# Residue Edits at the Interface of a Phosphoesterase Minibinder

## The starting design

The target is a phosphoesterase from a Clostridiales bacterium, and the binder is a 63-residue minibinder. Every structure and every binding outcome here is a computational prediction; none was measured in an experiment.

Target sequence: MKIIVFSDSHGNNNVINQVLSMHADTSDYAIHLGDGAYDFLEMAPLYKNLRFVAVAGNCDKALSTQAPASLVLDIDNVRIFLCHGHKHGVKFGTARLIKNAAAEGADIALFGHTHKAYEKYIPDAKGGRPIRLFNPGAAVTGSFGLIEIKDGSILMSHGVI

Starting design: MKPNNADLYSPEEYKEEVKAGFRVLFKDMTVEEIEKFIDKHFPKEERKEGKEWLKEVEEELKQ

Predicted starting complex, target first:
């Protein structure tokens, strides 16, 4: 499974369109972690074989069933917790994010909000199970993430355009 | 998760969802760039109809 990850596009969809032009045909999911989620979701019908998933950020106008405050995805037996991060205090540290992701049984916690590309492996989160933290950075500045899940292996990387 | 294929919509709903996507693309792209987008990302059998709907959006945005 291949996943493209965006956050914080703030009404500038140009980076999203360029990244999707490069990666959509080889990817299974596109994720938006908030602050530009609704424009992202409106583009979903244009990509027939790509599943669009979003959560709402603090700058998105409203929550909805298509862009809730947080979401759990199960992909190839990997559980992914999605949030924007503003309700988890991610500008001040990751402890609350880790706690909430562990409570959901997550293997990966995705967040945005800080506009900073970030990756950290937490080997002994709550209950002794590992969690991978990942922030794609801000799409408005050209940053995005790529996640590949294959045979229980997880590969995460950042891209810039 | 937002549905993104024609089997999940009535024909009229699908048309309006695709046109909404084109309106987002017009924020950052020219009609010529969106035509190239259709040729790259749409199934071959959907490209003619997609371009017709694109022209509808272009005309609606001029009003």
């Amino acid at each position: 499974m291949k996943i493209i990850v965006f956050s914080d596009s703030h009404g500038n969809n140009n980076v999203i369109n360029q990244v999707l032009s490069m990666h959509a045909d080889t990817s299974d999911y596109a994720i938006h972690l908030g602050d530009g989620a609704y424009d992202f979701l409106e583009m979903a019908p244009l990509y027939k074989n790509l599943r669009f998933v979003a959560v709402a950020g603090n700058c998105d106008k409203a929550l909805s069933t298509q862009a809730p405050a947080s979401l759990v995805l199960d992909i190839d037996n990997v559980r992914i917790f999605l949030c924007h991060g503003h309700k988890h205090g991610v500008k001040f540290g990751t402890a609350r994010l880790i706690k909430n992701a562990a409570a959901e049984g997550a293997d990966i916690a995705l967040f945005g909000h800080t506009h900073k590309a970030y990756e950290k492996y937490i080997p002994d989160a709550k209950g002794g199970r590992p969690i991978r933290l990942f922030n794609p950075g801000a799409a408005v500045t050209g940053s995005f993430g790529l996640i590949e899940i294959k045979d229980g292996s997880i590969l995460m990387s950042h891209g810039v355009i | 998760m937002k549905p993104n294929n024609a089997d999940l919509y009535s024909p009229e709903e699908y048309k309006e969802e695709v046109k909404a996507g084109f309106r987002v693309l017009f924020k950052d792209m020219t009609v010529e760039e969106i035509e190239k987008f259709i040729d790259k990302h749409f199934p071959k059998e959907e490209r003619k109809e997609g371009k017709e709907w694109l022209k509808e959006v272009e005309e609606e945005l001029k009003q």

The starting design meets the target through an N-terminal loop and three helices. In the loop, the binder's M1 lies against the target's R51 and V53, K2 forms a salt bridge with the target's E42, and the N4 side chain hydrogen-bonds to the backbone of the target's Y47 and L50. On helix 1, F22 and L25 cover the target's L46, V24 sits among D39, E42 and M43, K27 pairs with D39, and D28 bonds to the backbone of N13. One feature looks awkward: the binder's E17 lies near the target's E42, which has the same charge. On helix 2, F37 rests on the target's L46 and Y47.

Each design below is compared with the incumbent, the best design up to that point.

## N4V and A6Y

What is modeled first is N4V with A6Y, and the pair appears to impair binding to the target severely. The binder's N4 touches the target's A44 and bonds to the backbone of Y47 and L50, while A6 has no lasting contact. Valine cannot make N4's side-chain hydrogen bonds, which may contribute, but the new residues have no reliable modelled placement to confirm it. The starting design remains the incumbent.

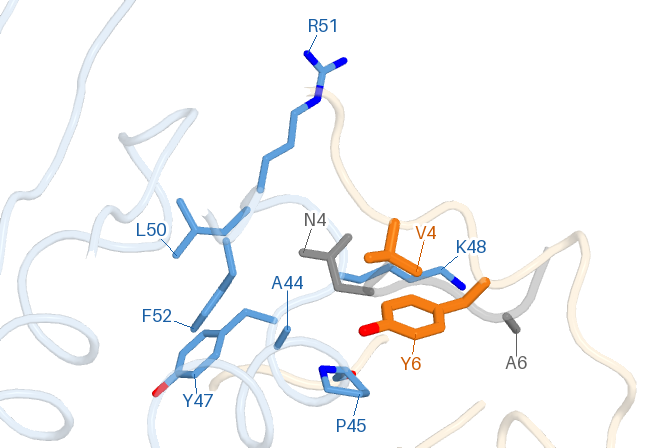
Close-up of N4V and A6Y laid onto the earlier design's pose, with old side chains gray, new ones orange and target residues including A44, Y47, L50 and F52 blue. Dashes in these pictures mark polar contacts in a single prediction; only those that persist from model to model count as bonds in the text.

## L25Y and H41F

The target bound by the L25Y, H41F variant is predicted to associate far less readily than with the incumbent, which stays. The binder's L25 fills a nonpolar spot against the target's M43 and L46, and H41 lies on Y47. Neither replacement is placed with confidence. Tyrosine's hydroxyl may suit the greasy surroundings of position 25 poorly, though H41F could share the blame.

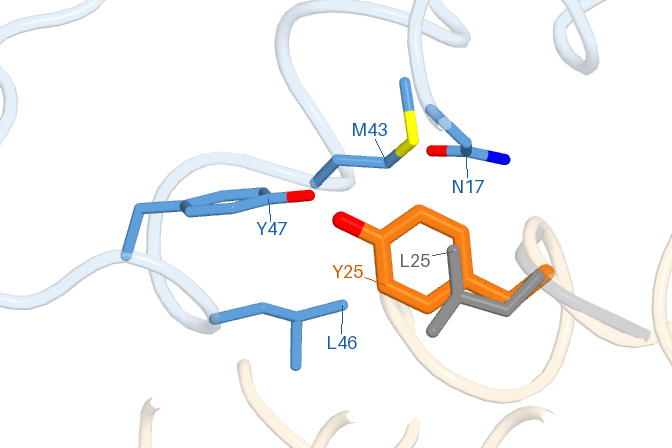
Close-up of L25Y laid onto the earlier design's pose, with the target's N17, M43, L46 and Y47.

## L25M, D28E and F37W

For the L25M, D28E, F37W variant, the predicted binding affinity declines sharply, and the incumbent is kept. All three positions touch the target beforehand: L25 at M43 and L46, D28 at N13 and N14, F37 at L46 and Y47. Each edit broadly preserves chemical character but changes size or shape, which may be enough to upset a close fit. With no dependable pose, the three effects cannot be separated.

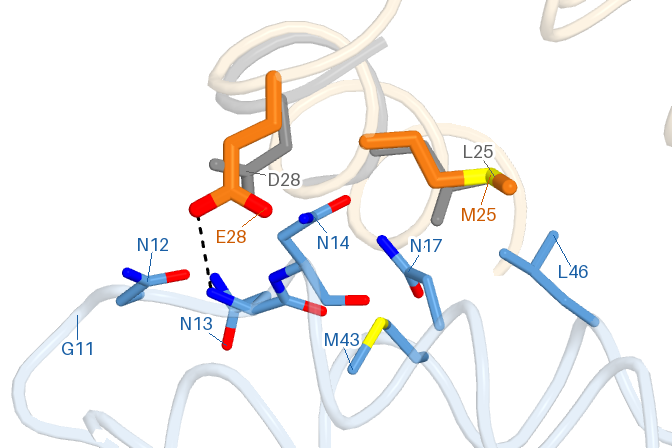
Close-up of L25M and D28E, with target residues including N13, N14, M43 and L46.

## N5G, A6Y and E17K

What is modeled in this case is N5G, A6Y and E17K together, and the set appears to enhance binding to the target. It becomes the incumbent. The binder's Y6 now rests on the target's A44 and P45, where alanine reached nothing. K17 keeps its predecessor's contact with P45 while removing the like charge near E42, a likely benefit. G5 gives up only a slight contact with K48. Nearby, N4 now bonds to the backbone of F52 as well as L50, while M1 loses R51 and V53. The gain belongs to the set, not to any one edit.

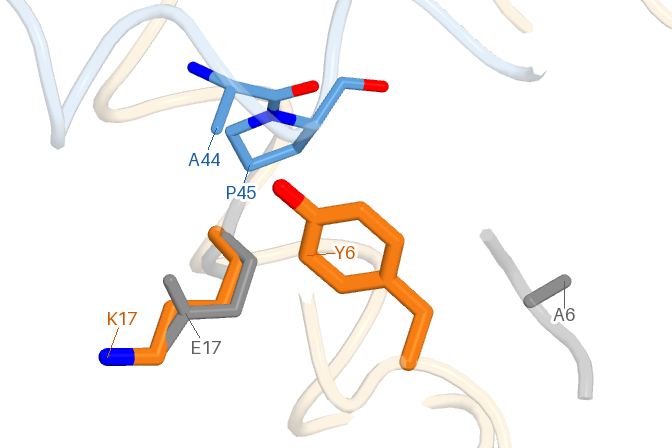
Close-up of A6Y and E17K, with the target's A44 and P45.

## N4D, V24Y and F42W

The N4D, V24Y, F42W variant is predicted to associate with the target far less readily than the incumbent, which is retained. The binder's V24 is a compact nonpolar residue among the target's D39, E42 and M43; N4 bonds to the backbone of L50 and F52; F42 covers L46 and K48. None of the replacements settles into a trustworthy position. Tyrosine is more polar than valine, a possible handicap at position 24, but the other two edits may matter equally.

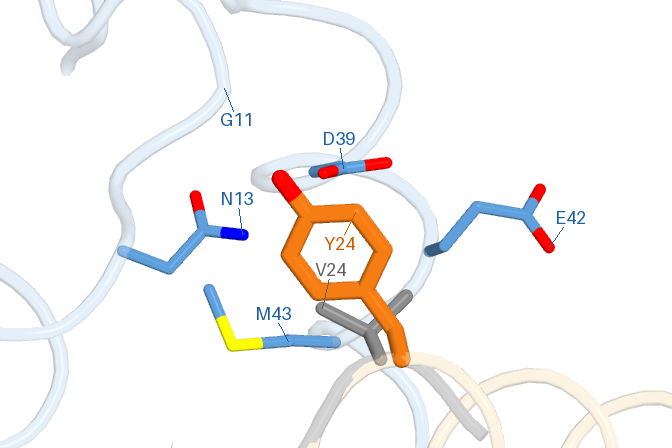
Close-up of V24Y laid onto the earlier design's pose, with the target's G11, N13, D39, E42 and M43.

## K27E and F37L

For the K27E, F37L variant, the predicted affinity falls steeply, so the incumbent stands. The binder's K27 forms a salt bridge with the target's D39; E27 sets a negative charge beside it instead, and repulsion is a likely cost. At position 37, leucine makes only glancing contact with L46 and Y47, where phenylalanine lay firmly. A new contact between the binder's M29 and the target's N17 does not make up the difference.

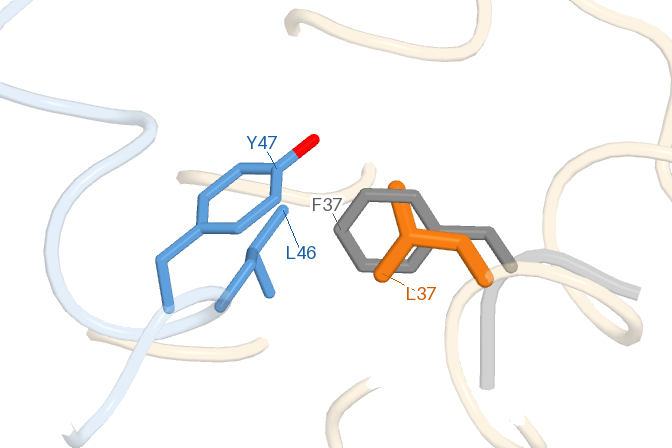
Close-up of F37L, with the target's L46 and Y47.

## N4V and Y14R

What is modeled here is N4V with Y14R, and it appears to enhance binding to the target. This design becomes the incumbent. The binder's V4 replaces asparagine's side-chain bonds with a backbone-to-backbone hydrogen bond to F52, and its nonpolar side chain also lies against F52, which may help. Y14 had bonded to the target's K48, whereas R14 has no steady contact. M1 gains L41, A67 and P68, while Y6 leaves A44. N4V also appeared in the first, much weaker design, so its effect seems to depend on its surroundings.

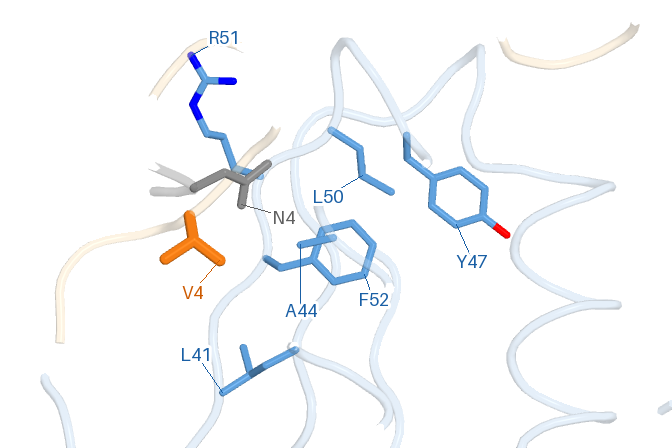
Close-up of N4V, with target residues including L41, A44, L50 and F52.

## L8G, K15R and E49Q

The target is predicted to associate more readily with the L8G, K15R, E49Q variant than with the incumbent, and these edits are carried forward. The contacts alone do not account for this. The binder's L8 had touched the target's R51, and G8 touches nothing; positions 15 and 49 have no steady contact before or after. Glycine's small size may let the loop resettle: M1 gains V53, V4 gains A44, and Y6 exchanges P45 for L46.

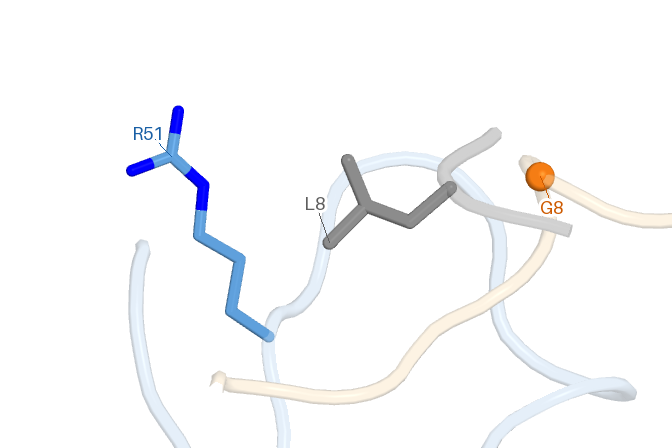
Close-up of L8G, with the target's R51.

## M1F, F37Y and H41L

For the M1F, F37Y, H41L variant, the predicted binding affinity declines, and the incumbent remains. The binder's M1 touches the target's L41, V53, A54 and P68; F1 reaches only V53 and L71. Y37 keeps Y47 but leaves L46, turning to S21 and N17 and bonding to the backbone of N17. Its added polarity may explain that shift away from the nonpolar leucine. L41 still lies on the target's Y47, as H41 did.

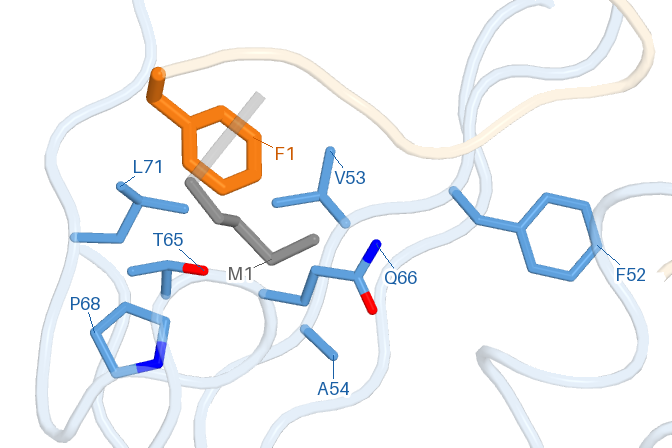
Close-up of M1F, with target residues including V53, A54, P68 and L71.

## G5N and P43F

What is modeled in this case is G5N with P43F, and it appears to impair binding to the target. The incumbent is unchanged. The binder's N5 only grazes the target's L50 and R51, and F43 holds the same K48 contact as proline. The losses fall on neighbors: V4 leaves F52, and Y6 leaves L46 and Y47. A side chain in place of glycine may crowd this loop, although P43F cannot be excluded as a cause.

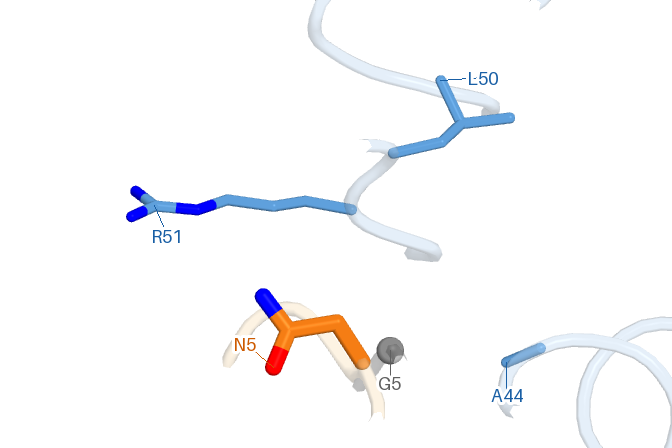
Close-up of G5N, with the target's A44, L50 and R51.

## V24R and D28T

The V24R, D28T variant is predicted to associate far less readily than the incumbent, which is kept. Arginine's positive charge might seem welcome beside the target's D39 and E42, yet no confident placement emerges. It is also larger and more polar than the valine that touched M43. D28 had bonded to the backbone of N13 and lain against N13 and N14; threonine lacks its charge. Either edit could be responsible.

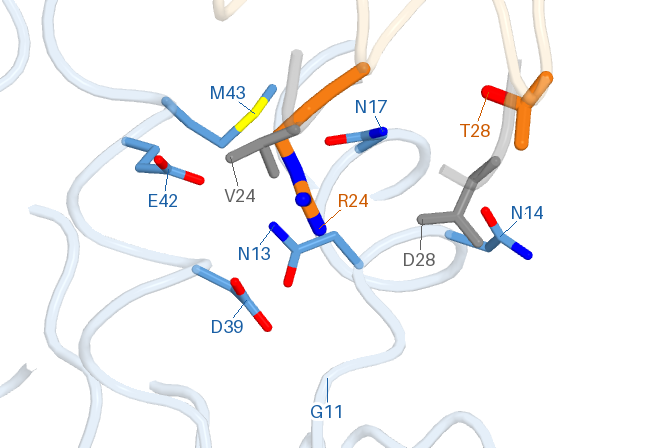
Close-up of V24R and D28T, with target residues including N13, N14, D39, E42 and M43.

## Y6M and L25V

For the Y6M, L25V variant, the predicted affinity drops greatly, leaving the incumbent in place. The binder's Y6 spans the target's L46, Y47 and K48, but M6 keeps only K48. The smaller V25 holds L46 and loses M43, so reduced coverage is a plausible reason. M1 also leaves V53 and V18 leaves L46, while a new bond from the binder's H41 to the target's D25 offers little apparent compensation.

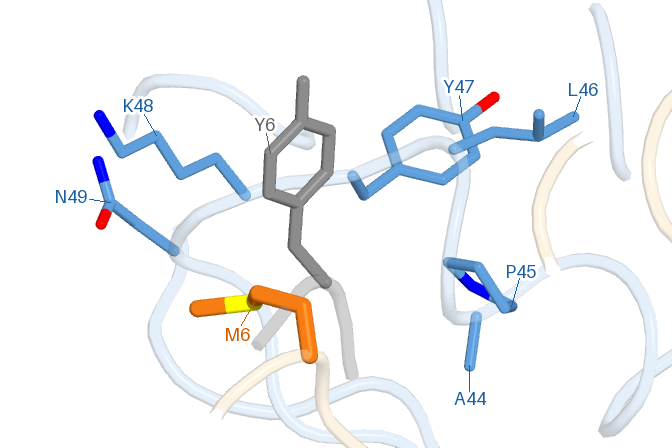
Close-up of Y6M, with target residues including L46, Y47 and K48.

## P3E, Y6W and L25F

What is modeled here is P3E, Y6W and L25F, and it appears to leave binding to the target essentially unaffected. The incumbent is retained. W6 preserves all three of tyrosine's contacts, and F25 keeps M43 and L46 while adding Y47, as might be expected of large aromatic side chains. E3 bonds to the target's Y29 and still touches R51, but leaves V53. M1 loses L41, V53 and A54, which may offset the gains.

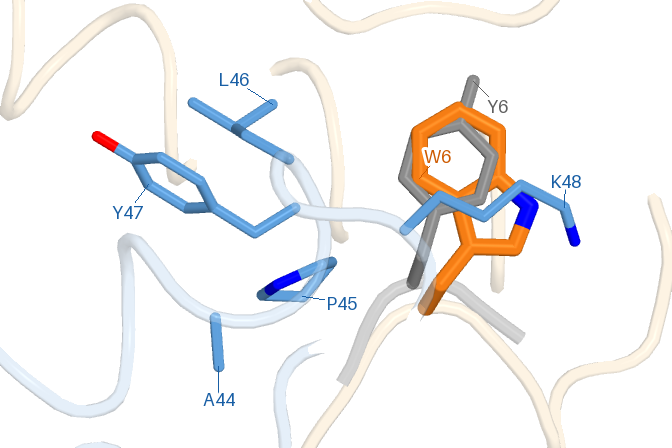
Close-up of Y6W, with the target's A44, P45, L46, Y47 and K48.

## P3E, G5L and A20R

The P3E, G5L, A20R variant is predicted to associate less readily with the target than the incumbent, which stays. The new charges do find partners: the binder's E3 pairs with the target's R51, and R20 with E42. L5 also touches R51. Yet M1 again gives up L41, V53 and A54, and this lost nonpolar contact may outweigh the added salt bridges.

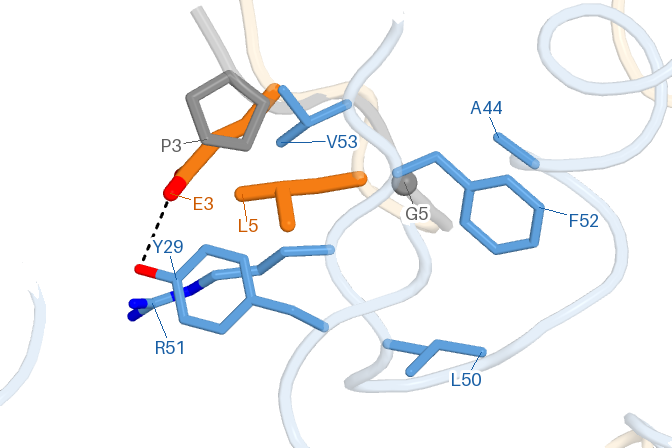
Close-up of P3E and G5L, with target residues including Y29, L50, R51 and V53.

## V4I and D28I

For the V4I, D28I variant, the predicted binding affinity declines markedly, and the incumbent holds. I4 keeps the backbone bond to the target's F52 but shifts its side-chain contact from F52 to L41, retaining A44. I28 touches N13, N14 and N17 but cannot replace aspartate's hydrogen bond to N13's backbone, a likely cost. A new salt bridge between the binder's D7 and the target's R51 does not rescue the design.

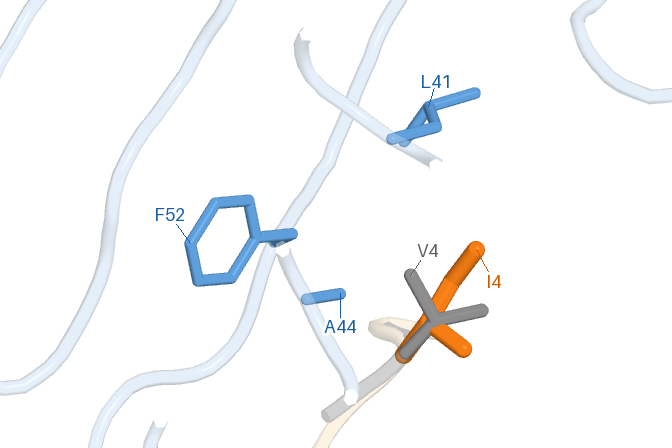
Close-up of V4I, with the target's L41, A44 and F52.

## V24N and K40A

What is modeled in this case is V24N with K40A, and it appears to impair binding to the target severely. The incumbent is unchanged. N24 gains hydrogen bonds to the target's N13 and E42 but leaves D39, and the binder's D28 loses its own bond to N13's backbone. A40 cannot make lysine's bond to the backbone of S21. The extra polar contacts at position 24 may not repay these losses.

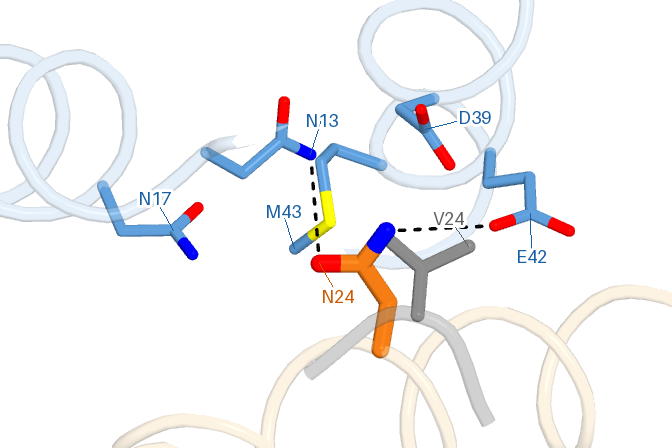
Close-up of V24N, with the target's N13, N17, D39, E42 and M43.

## G5V and K17L

The G5V, K17L variant is predicted to associate far less readily with the target than the incumbent, which is kept. L17 still lies on the target's P45, but lacks the positive charge that may suit nearby E42. V5 merely grazes R51, while M1 loses V53 and A54 and V4 loses F52. The contacts do not show which edit weighs more.

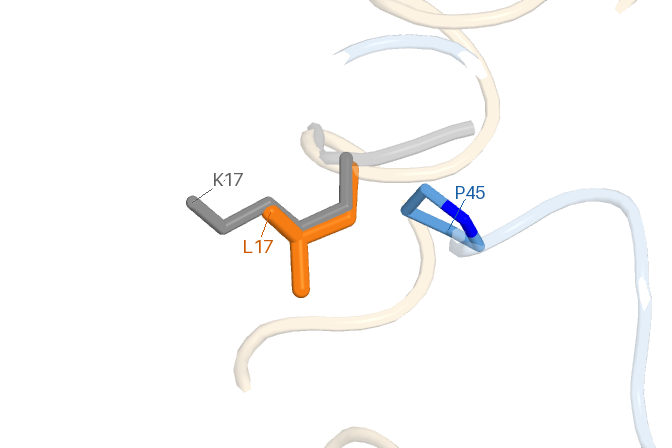
Close-up of K17L, with the target's P45.

## The final design

The best design overall is the one completed by L8G, K15R and E49Q. It also carries N4V, N5G, A6Y, Y14R and E17K, and is predicted to bind far better than the starting design.

Final design: MKPVGYDGYSPEERREKVKAGFRVLFKDMTVEEIEKFIDKHFPKEERKQGKEWLKEVEEELKQ

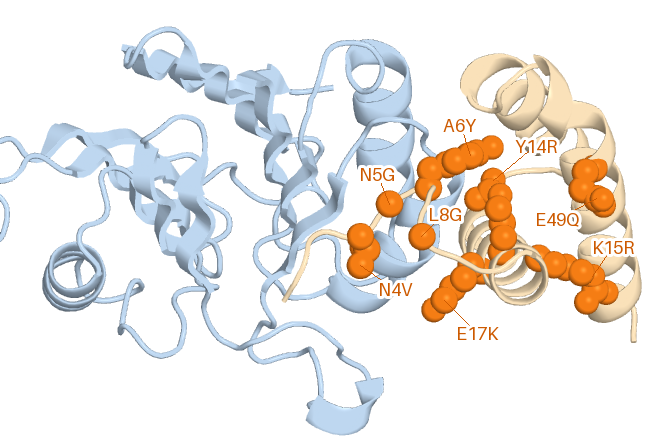
The whole final complex, with the target pale blue, the binder pale orange and side chains that differ from the start shown as orange spheres.

## What this target wants from a binder

The predictions favor a nonpolar, closely fitted N-terminal loop. M1 reaches the target's L41, V53, A54 and P68, and V4 joins F52 through its backbone while its side chain covers A44 and F52. Position 5 favors glycine: asparagine, leucine and valine all appear in weaker designs, though never alone. Position 6 favors a large aromatic residue over L46, Y47 and K48; tryptophan kept those contacts at no predicted overall cost, while methionine lost most of them.

On helix 1, the predictions favor a compact nonpolar residue at position 24, since tyrosine, arginine and asparagine all accompany large declines. Leucine serves position 25, and phenylalanine seems tolerable there. Positive charge suits K17 near E42 and K27 beside D39, so negative charge is best avoided at both. Aspartate is favored at position 28 for its bond to N13's backbone; glutamate, threonine and isoleucine all came with large losses.

On helix 2, phenylalanine at position 37 is favored against L46 and Y47, and K40 is worth keeping for its bond to S21's backbone. Most edits were tested in company, so these preferences are tentative. Across them, a new salt bridge or hydrogen bond was no assurance of a better prediction when established nonpolar contacts were lost.